The starting design is an antibody Fv modelled against a DUF7662 domain-containing protein from Brevundimonas. Every structure and binding outcome here is computed, not measured.

Target: MGKYAPLAAFLSRQKAPEIEMTFRDLERVVGRLLPKAATQSSWWDEAETGADDSPQTRAWQSAGFRPVVDLKSEHVRFERID

Starting design: VH: QVQLQESGAELVRPGASVKLSCKASGYDFEMVFSNWVKQRPGQGLEWIGNILPIVDIINYNQKFKDKATLTVDKSSNTAYIQLSSPTSEDSAVYYCTRGDYNIDYWGQGTTLTVSA VL: DIQLTQSPALMSASPGEKVTMTCSASSSIKYLYWYQQKPRSSPKPWIYLTSKLVSGVPARFSGSGSGTSYSLTISSMEAEDAATYYCQQMSSSLDTFGGGTKLELK

Here is the predicted structure of the unmutated complex.
């Protein structure tokens, strides 16, 4: 998780089965800017990155969520996996 | 220990704006939604809306968009609901709630009575 | 906008009876939450994520369902279970409560 530990902590506290955030909201939660790589769908894609290889993927997976990103609107919806 | 301390019962005249408060302690106030729920006597529960203090997310039930305004004071860990132009339809118990993943906490409720 | 319809609005059960109440959603949802409320008290969280019991809730309670159809079951009624039960769903921007099922001891 590393630099995305604040995201894991935030998502772990959420009761709702989904939460929608702008990239700006996400940056406020994480306490840092998203990398340029976040403008690519592959950065969000768990099948492409895997939890062990990706600190962002480890963060949302450890909290029990997966992202559904809309790069055009710069929104992400975190959906509870089970 | 998590506590939600709601303001005391209110009796107001129609049209006199009213603001109810909910002071939170024992958890990270900024990271968790604060919710408001209305219950009229003998009636069910109505979700009014919520607010997430760490970011600018505020959600309203459409029914209450022109009635309720939700705010927070981060320095005092207090959530507020302001009711505009109250009528007898607004007489109810108002709960503040906050949810953690496995546990939901509810305030004791504030009774608002709008005199006819 | 998702509406939740609870049935029945009112029911009775004798000690030891199996109790089942339902919550129907106007469109498909992923998870349902249940609350117990007794007179002069705040609602208490009871079941979360459709089927998981809140800590302290007796094991005789269970929750189930998917899509638009959900239920709360008490395997064997006890006097303390007499209360009003509310279902709730949450979406990204809207929570909805059902109208409630009042369960009385027969």
């Amino acid at each position: 998780m590393g630099k995305y530990a604040p995201l894991a902590a935030f998502l772990s506290r959420q009761k709702a089965p989904e939460i929608e955030m702008t990239f700006r909201d996400l940056e406020r939660v994480v306490g840092r800017l998203l990398p340029k790589a976040a403008t690519q769908s592959s950065w969000w894609d768990e099948a492409e990155t895997g939890a062990d290889d990706s600190p962002q993927t480890r963060a949302w997976q450890s909290a029990g969520f997966r992202p559904v990103v809309d790069l055009k609107s710069e929104h992400v919806r975190f959906e509870r996996i089970d | 220990q998590v506590q939600l301390q709601e303001s005391g019962a209110e009796l107001v005249r129609p049209g006199a704006s009213v603001k109810l408060s909910c002071k939170a302690s024992g958890y990270d106030f900024e990271m968790v939604f604060s919710n408001w729920v209305k219950q009229r006597p003998g009636q069910g529960l109505e979700w009014i809306g919520n607010i997430l203090p760490i970011v600018d997310i505020i959600n309203y039930n459409q029914k209450f968009k022109d009635k309720a305004t939700l705010t927070v004071d981060k320095s005092s860990n207090t959530a507020y609901i302001q009711l505009s132009s109250p009528t007898s339809e607004d007489s109810a118990v108002y709960y503040c709630t906050r949810g953690d993943y496995n546990i939901d906490y509810w305030g004791q409720g504030t009774t608002l009575t709008v005199s006819a | 906008d998702i509406q939740l319809t609870q049935s029945p609005a009112l029911m009775s059960a004798s000690p030891g009876e199996k109790v089942t109440m339902t919550c129907s959603a106007s469109s498909s949802i992923k998870y349902l939450y249940w609350y117990q409320q007794k007179p002069r008290s705040s609602p208490k969280p009871w079941i979360y994520l459709t089927s998981k019991l809140v800590s302290g809730v007796p094991a005789r309670f269970s929750g189930s369902g998917s899509g638009t159809s959900y239920s709360l079951t008490i395997s064997s009624m006890e006097a303390e279970d007499a209360a009003t039960y509310y279902c709730q769903q949450m979406s990204s921007s809207l929570d909805t409560f059902g109208g409630g099922t009042k369960l009385e001891l027969k």

Numbering runs sequentially along each chain. Binder residues are marked VH or VL; unmarked residues belong to the target. VH lies against the helical residues F10, R13, D25, R28 and V29, while VL covers the stretch from K15 to E18. Both chains reach K15 and R80. Each mutant is made from the template, the best design so far.

The first mutant has V to I at VH position 32, Y to L at VH 101 and K to Y at VL 30. The valine rests on R13, the tyrosine on R80, and the lysine has no steady partner. Is association predicted to become less stable?

Result: Yes, much less stable, with no reliable pose. Losing an aromatic face suited to lying along arginine may contribute.

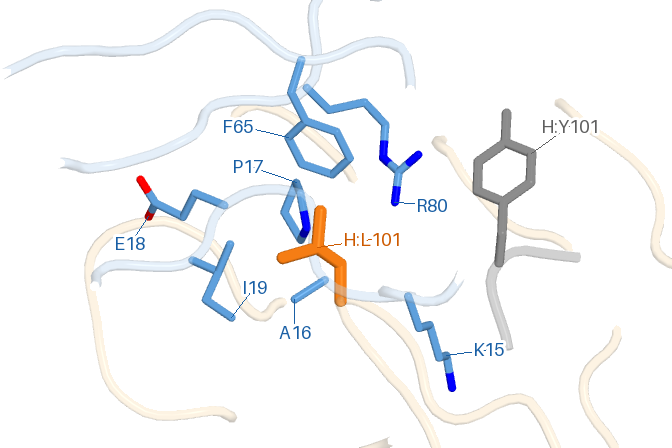
Y to L at VH 101, overlaid on the template pose near R80 and P17, with the old side chain gray, the new orange and target residues blue. Each close-up shows one of several predicted models, with close polar atoms joined by dashes; the discussion ignores those that don't recur across predictions.

Take L to W at VH 52, V to I at VH 55 and K to E at VL 30. The leucine meets F10, the valine meets D25 and R28, and the lysine is free. Could this cost the binder some modelled grip?

Result: Yes, the predicted grip loosens sharply, and placement becomes uncertain. Tryptophan may be too bulky beside F10, though the changes cannot be separated.

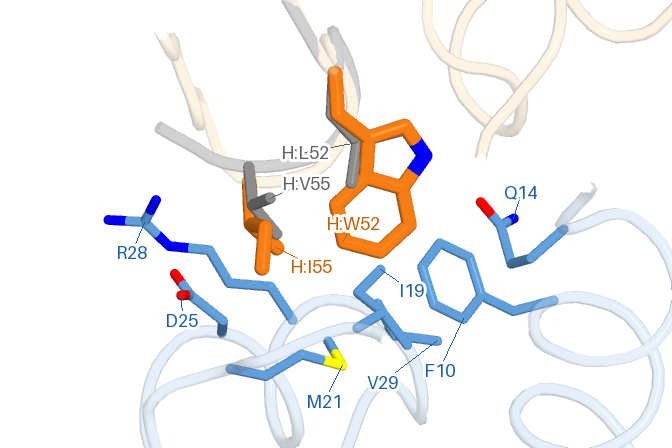
L to W at VH 52 and V to I at VH 55, overlaid on the template pose near F10, D25 and R28.

Consider Y to Q at VH position 27, I to N at 54 and D to K at 100. The tyrosine grazes R13, the isoleucine contacts V29, and the aspartate forms a salt bridge with R13. Which is predicted to bind more strongly, mutant or template?

Result: The template, by far; the mutant finds no convincing pose. Lysine would replace attraction to R13 with repulsion, a plausible cause.

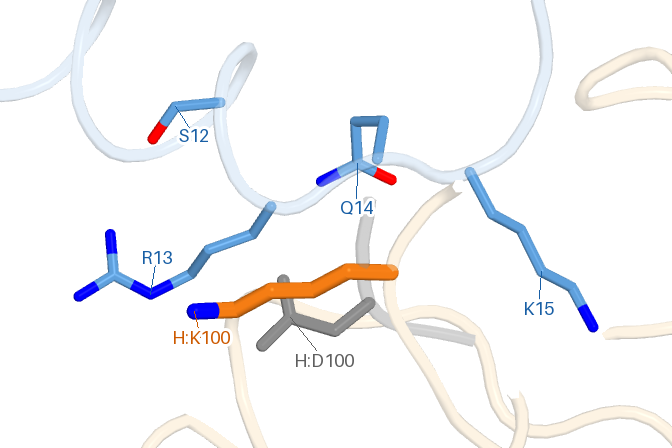
D to K at VH 100, with R13 and K15.

Now try V to E at VH 32, which leans on R13, and D to L at VH 56, which pairs with R28. Does the modelled association become less stable?

Result: Yes, predicted stability falls steeply, leaving no trustworthy pose. Leucine cannot keep the salt bridge, and glutamate may suit a packing position poorly, even beside arginine.

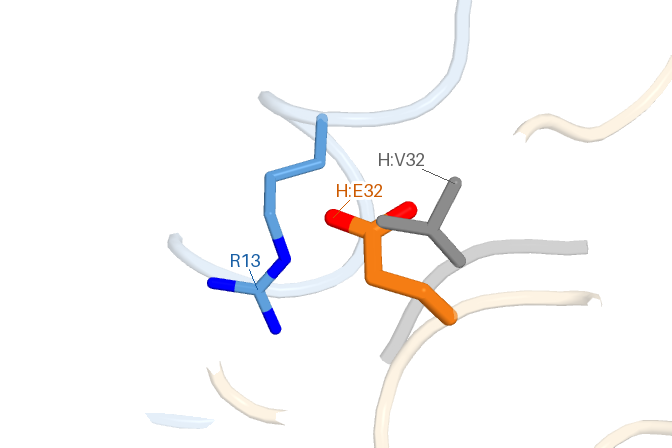
V to E at VH 32, with R13.

Another mutant combines G to D at VH 99, K to R at VL 30 and M to L at VL 90. The glycine brushes R13 and K15, the lysine has no lasting contact, and the methionine lies on K15 and A16. Could the predicted grip suffer?

Result: No, the predicted grip tightens, and this mutant becomes the template. VL R30 packs against P17, hydrogen-bonds to the R80 backbone and forms a salt bridge with D82. VH D99 settles against K15, and VL L90 keeps the methionine's partners. VL Q88 gains a hydrogen bond to K15, while VH M31 loses its backbone bond to Q14. Arginine's reach and extra negative charge near K15 may both help.

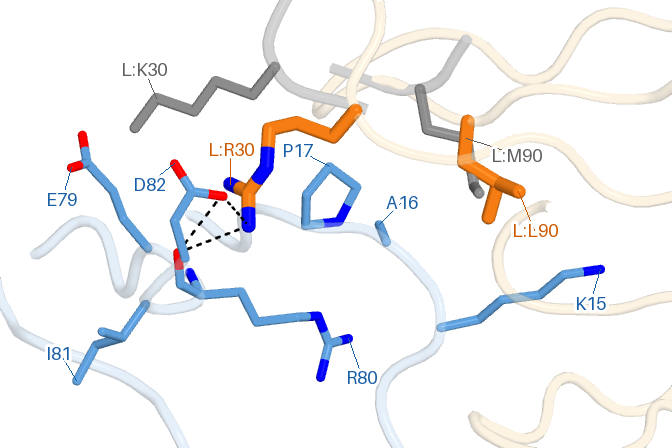
K to R at VL 30 and M to L at VL 90, with K15, A16, P17, R80 and D82.

Weigh V to A at VH 32 and D to Y at VH 104. The valine touches R13; the aspartate packs against K15 and pairs with its charge. Does mutant or template bind more strongly in the model?

Result: The template is predicted to be far stronger, and the mutant's position is unresolved. Alanine offers less packing surface and tyrosine no countercharge; either could matter.

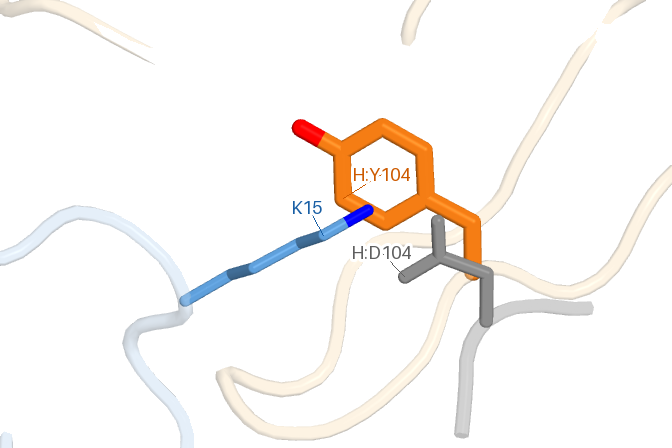
D to Y at VH 104, overlaid on the template pose beside K15.

Suppose we make D to S at VH 100, D to F at VH 104 and Y to W at VL 33. The aspartates pair with R13 and K15 respectively; the tyrosine lies against K15 and hydrogen-bonds to its backbone. Is the computed association less stable?

Result: Yes, much less, with no dependable pose. Removing two acids and a hydroxyl probably leaves this basic patch short of partners.

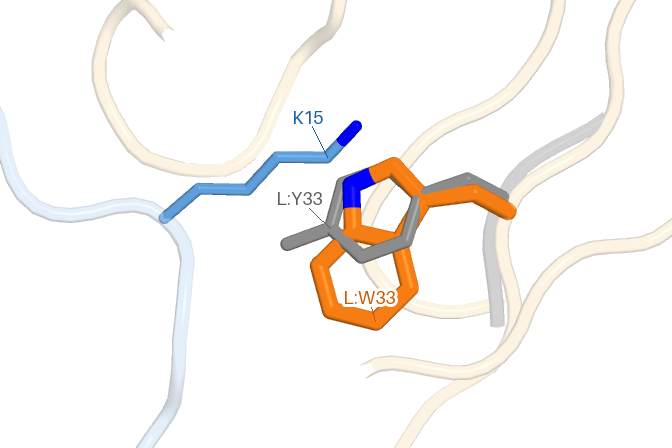
Y to W at VL 33, overlaid on the template pose beside K15.

In CDR-H2, make V to R at VH 55 and D to G at VH 56. The valine sits against D25 and R28, and the aspartate bridges to R28. Could the modelled grip slip?

Result: Yes, a large loss is predicted, without a settled pose. Although arginine might pair with D25, it brings positive charge toward R28 just as the compensating acid disappears.

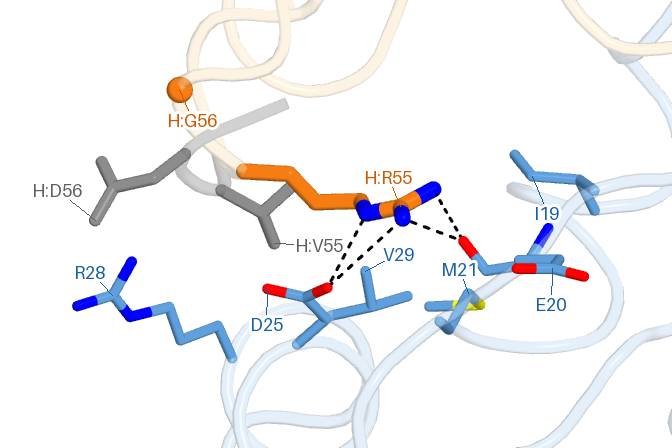
V to R at VH 55 and D to G at VH 56, with D25 and R28.

Compare L to F at VH position 52, D to M at 100 and D to Y at 104. These residues currently meet F10, R13 and K15 respectively. Which design should bind more strongly?

Result: Predictions heavily favor the template and cannot place the mutant reliably. Both salt bridges are forfeited again, so the phenylalanine need not be responsible.

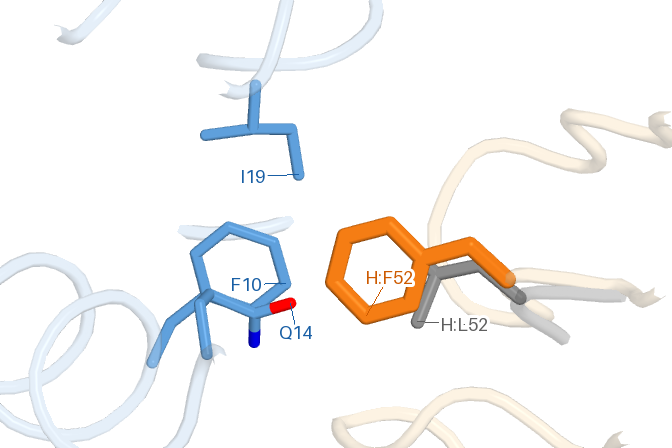
L to F at VH 52, overlaid on the template pose near F10, Q14 and I19.

Take I to R at VH 54, now against R28 and V29, and L to F at VL 90, against K15 and A16. Does predicted stability drop?

Result: Yes, predicted association is far less stable and the pose doubtful. Arginine could repel R28, and a rigid ring might crowd the K15 loop.

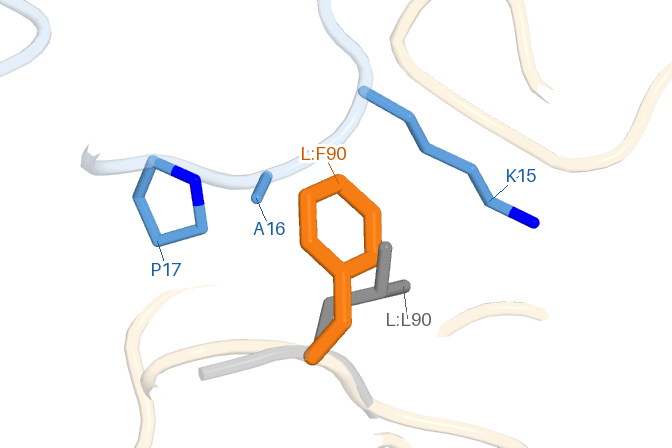
L to F at VL 90, overlaid on the template pose near K15, A16 and P17.

Try I to H at VH 57, Y to Q at VH 101 and Y to Q at VL 33. The isoleucine skims E20 and D25. VH Y101 contacts R13 and R80 and shares a backbone hydrogen bond with R13; VL Y33 holds K15. Could this cost modelled grip?

Result: Yes, the predicted grip loosens greatly, and no clear pose emerges. Glutamine can hydrogen-bond but probably cannot replace the broad rings lying along these long basic side chains.

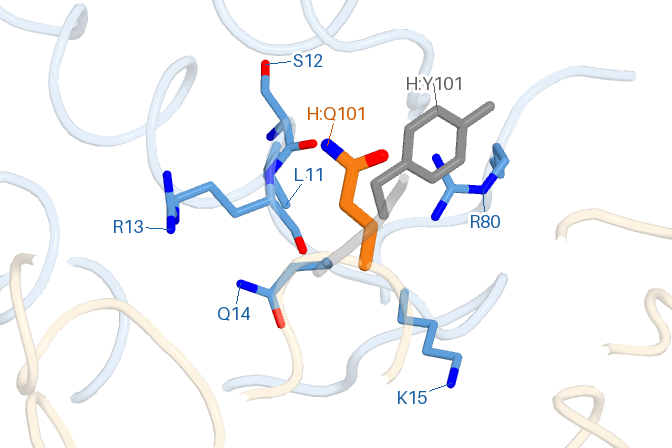
Y to Q at VH 101, overlaid on the template pose near R13 and R80.

Consider M to E at VH 31, which rests on F10, and D to Y at VH 100, which pairs with R13. Is mutant or template the stronger predicted binder?

Result: The template, by a wide margin; the mutant lacks a credible pose. A charge beside hydrophobic F10 may be costly, and the R13 salt bridge is again removed.

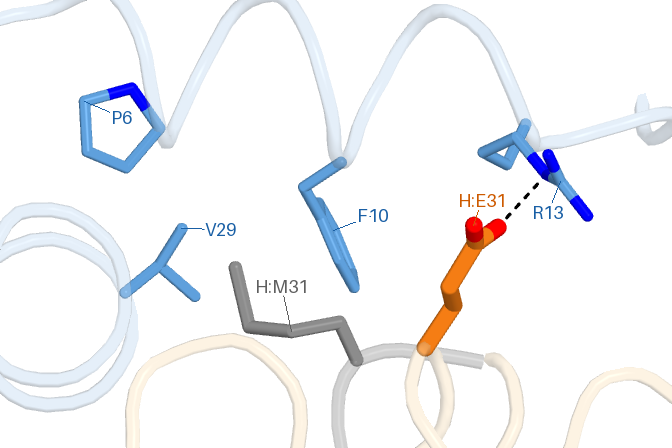
M to E at VH 31, with P6, F10, R13 and V29.

Now combine M to L at VH 31, V to I at VH 55 and L to M at VL 32. The methionine meets F10, the valine meets D25 and R28, and the leucine has no regular target contact. Does modelled association become less stable?

Result: No, it is predicted to become more stable, and all three changes carry forward. VH L31 makes a backbone hydrogen bond to Q14, VH I55 packs on D25, and VL M32 has no steady partner. VH D28 gains a salt bridge with R13 and VH I54 reaches F10, but VH F33 leaves I19 and VH K74 approaches the like-charged R28. These modest swaps may let the loops reseat. VH I55 also appeared in the second mutant, whose loss therefore probably involved its other changes.

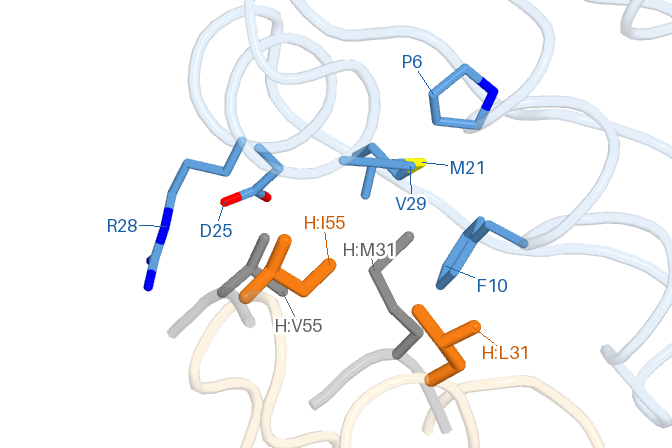
V to I at VH 55 and M to L at VH 31, with F10, M21, D25 and R28.

Make V to L at VH 32, which contacts R13, and S to D at VL 92, which now touches I19. Could the predicted grip weaken?

Result: No, the predicted grip tightens, giving a new template. VH L32 stays on R13. VL D92 makes a backbone hydrogen bond to E18, despite their like charges. VH I55 gains packing on M21 and VH Y101 on R13, while three contacts lapse: VH D28 with R13, VH I54 with F10, and VL R30 with P17. Leucine's shape may fit R13 better, but the contacts do not clearly explain the gain.

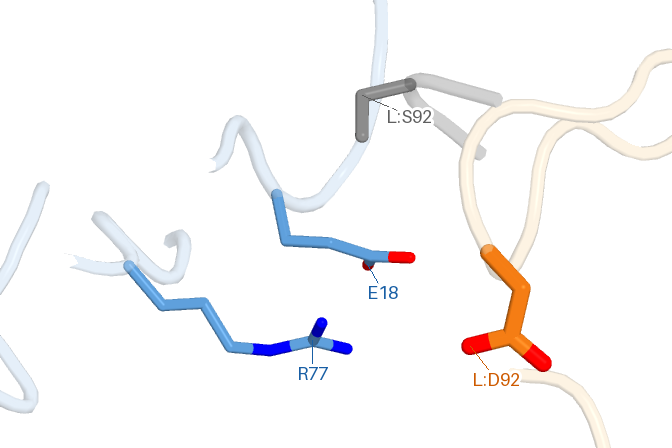
S to D at VL 92, with the old binder overlaid on the new pose near E18 and R77.

Weigh I to S at VH 103, I to V at VL 29 and D to A at VL 92. Neither isoleucine steadily touches the target; the aspartate bonds through its backbone to E18. Which design is predicted to bind more strongly?

Result: Neither; they look equivalent in the model, so the template stays. VH S103 and VL V29 remain without steady partners, and VL A92 only grazes E18. VH I55 gains packing on R28, and VL L49 packs on R80 as VL R30 stops doing so. The acid at VL 92 appears dispensable.

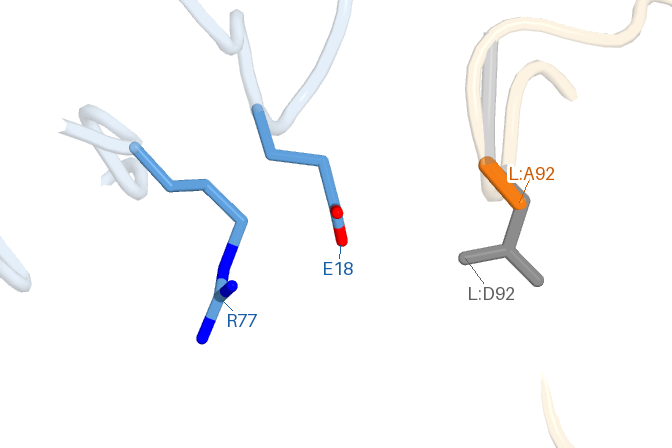
D to A at VL 92, with E18 and R77.

The best design is thus the template carrying VH L31, L32, I55 and D99 with VL R30, M32, L90 and D92. It is predicted to bind far better than the start, with a confidently modelled interface.

Final design: VH: QVQLQESGAELVRPGASVKLSCKASGYDFELLFSNWVKQRPGQGLEWIGNILPIIDIINYNQKFKDKATLTVDKSSNTAYIQLSSPTSEDSAVYYCTRDDYNIDYWGQGTTLTVSA VL: DIQLTQSPALMSASPGEKVTMTCSASSSIRYMYWYQQKPRSSPKPWIYLTSKLVSGVPARFSGSGSGTSYSLTISSMEAEDAATYYCQQLSDSLDTFGGGTKLELK

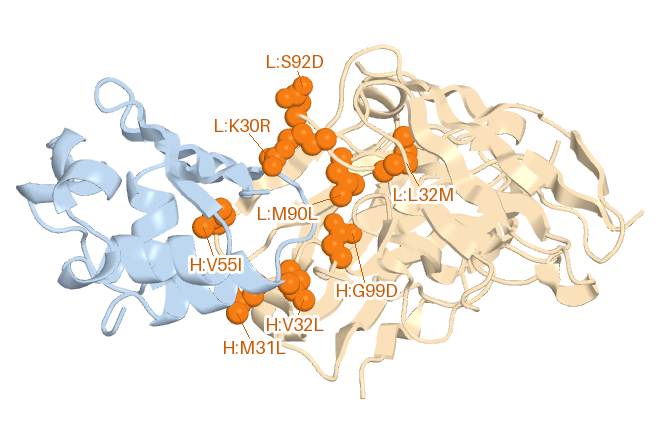
The final complex, with target pale blue, binder pale orange and side chains that differ from the start as orange spheres.

The predictions favor acids facing the target's basic residues: VH D100 for R13, VH D104 for K15 and VH D56 for R28. K15 is a hub, also met by VH D99 and VL Y33, Y35, Q88 and L90. Tyrosines at VH 101 and VL 31 lie against R80, joined by arginine at VL 30. The helical face suits aliphatic side chains: leucine at VH 32 against R13, leucine at VH 52 against F10, and isoleucines at VH 54 and 55 against V29, M21 and D25. Shape seems to matter, since at VH 32 only the leucine replacement appeared in an improved mutant.

The predictions argue against removing those acids or the tyrosines at VH 101 and VL 33, putting charges at VH 31, 32, 54 or 55, and placing rings at VH 52 or VL 90. Because changes always came in groups, each preference remains an inference.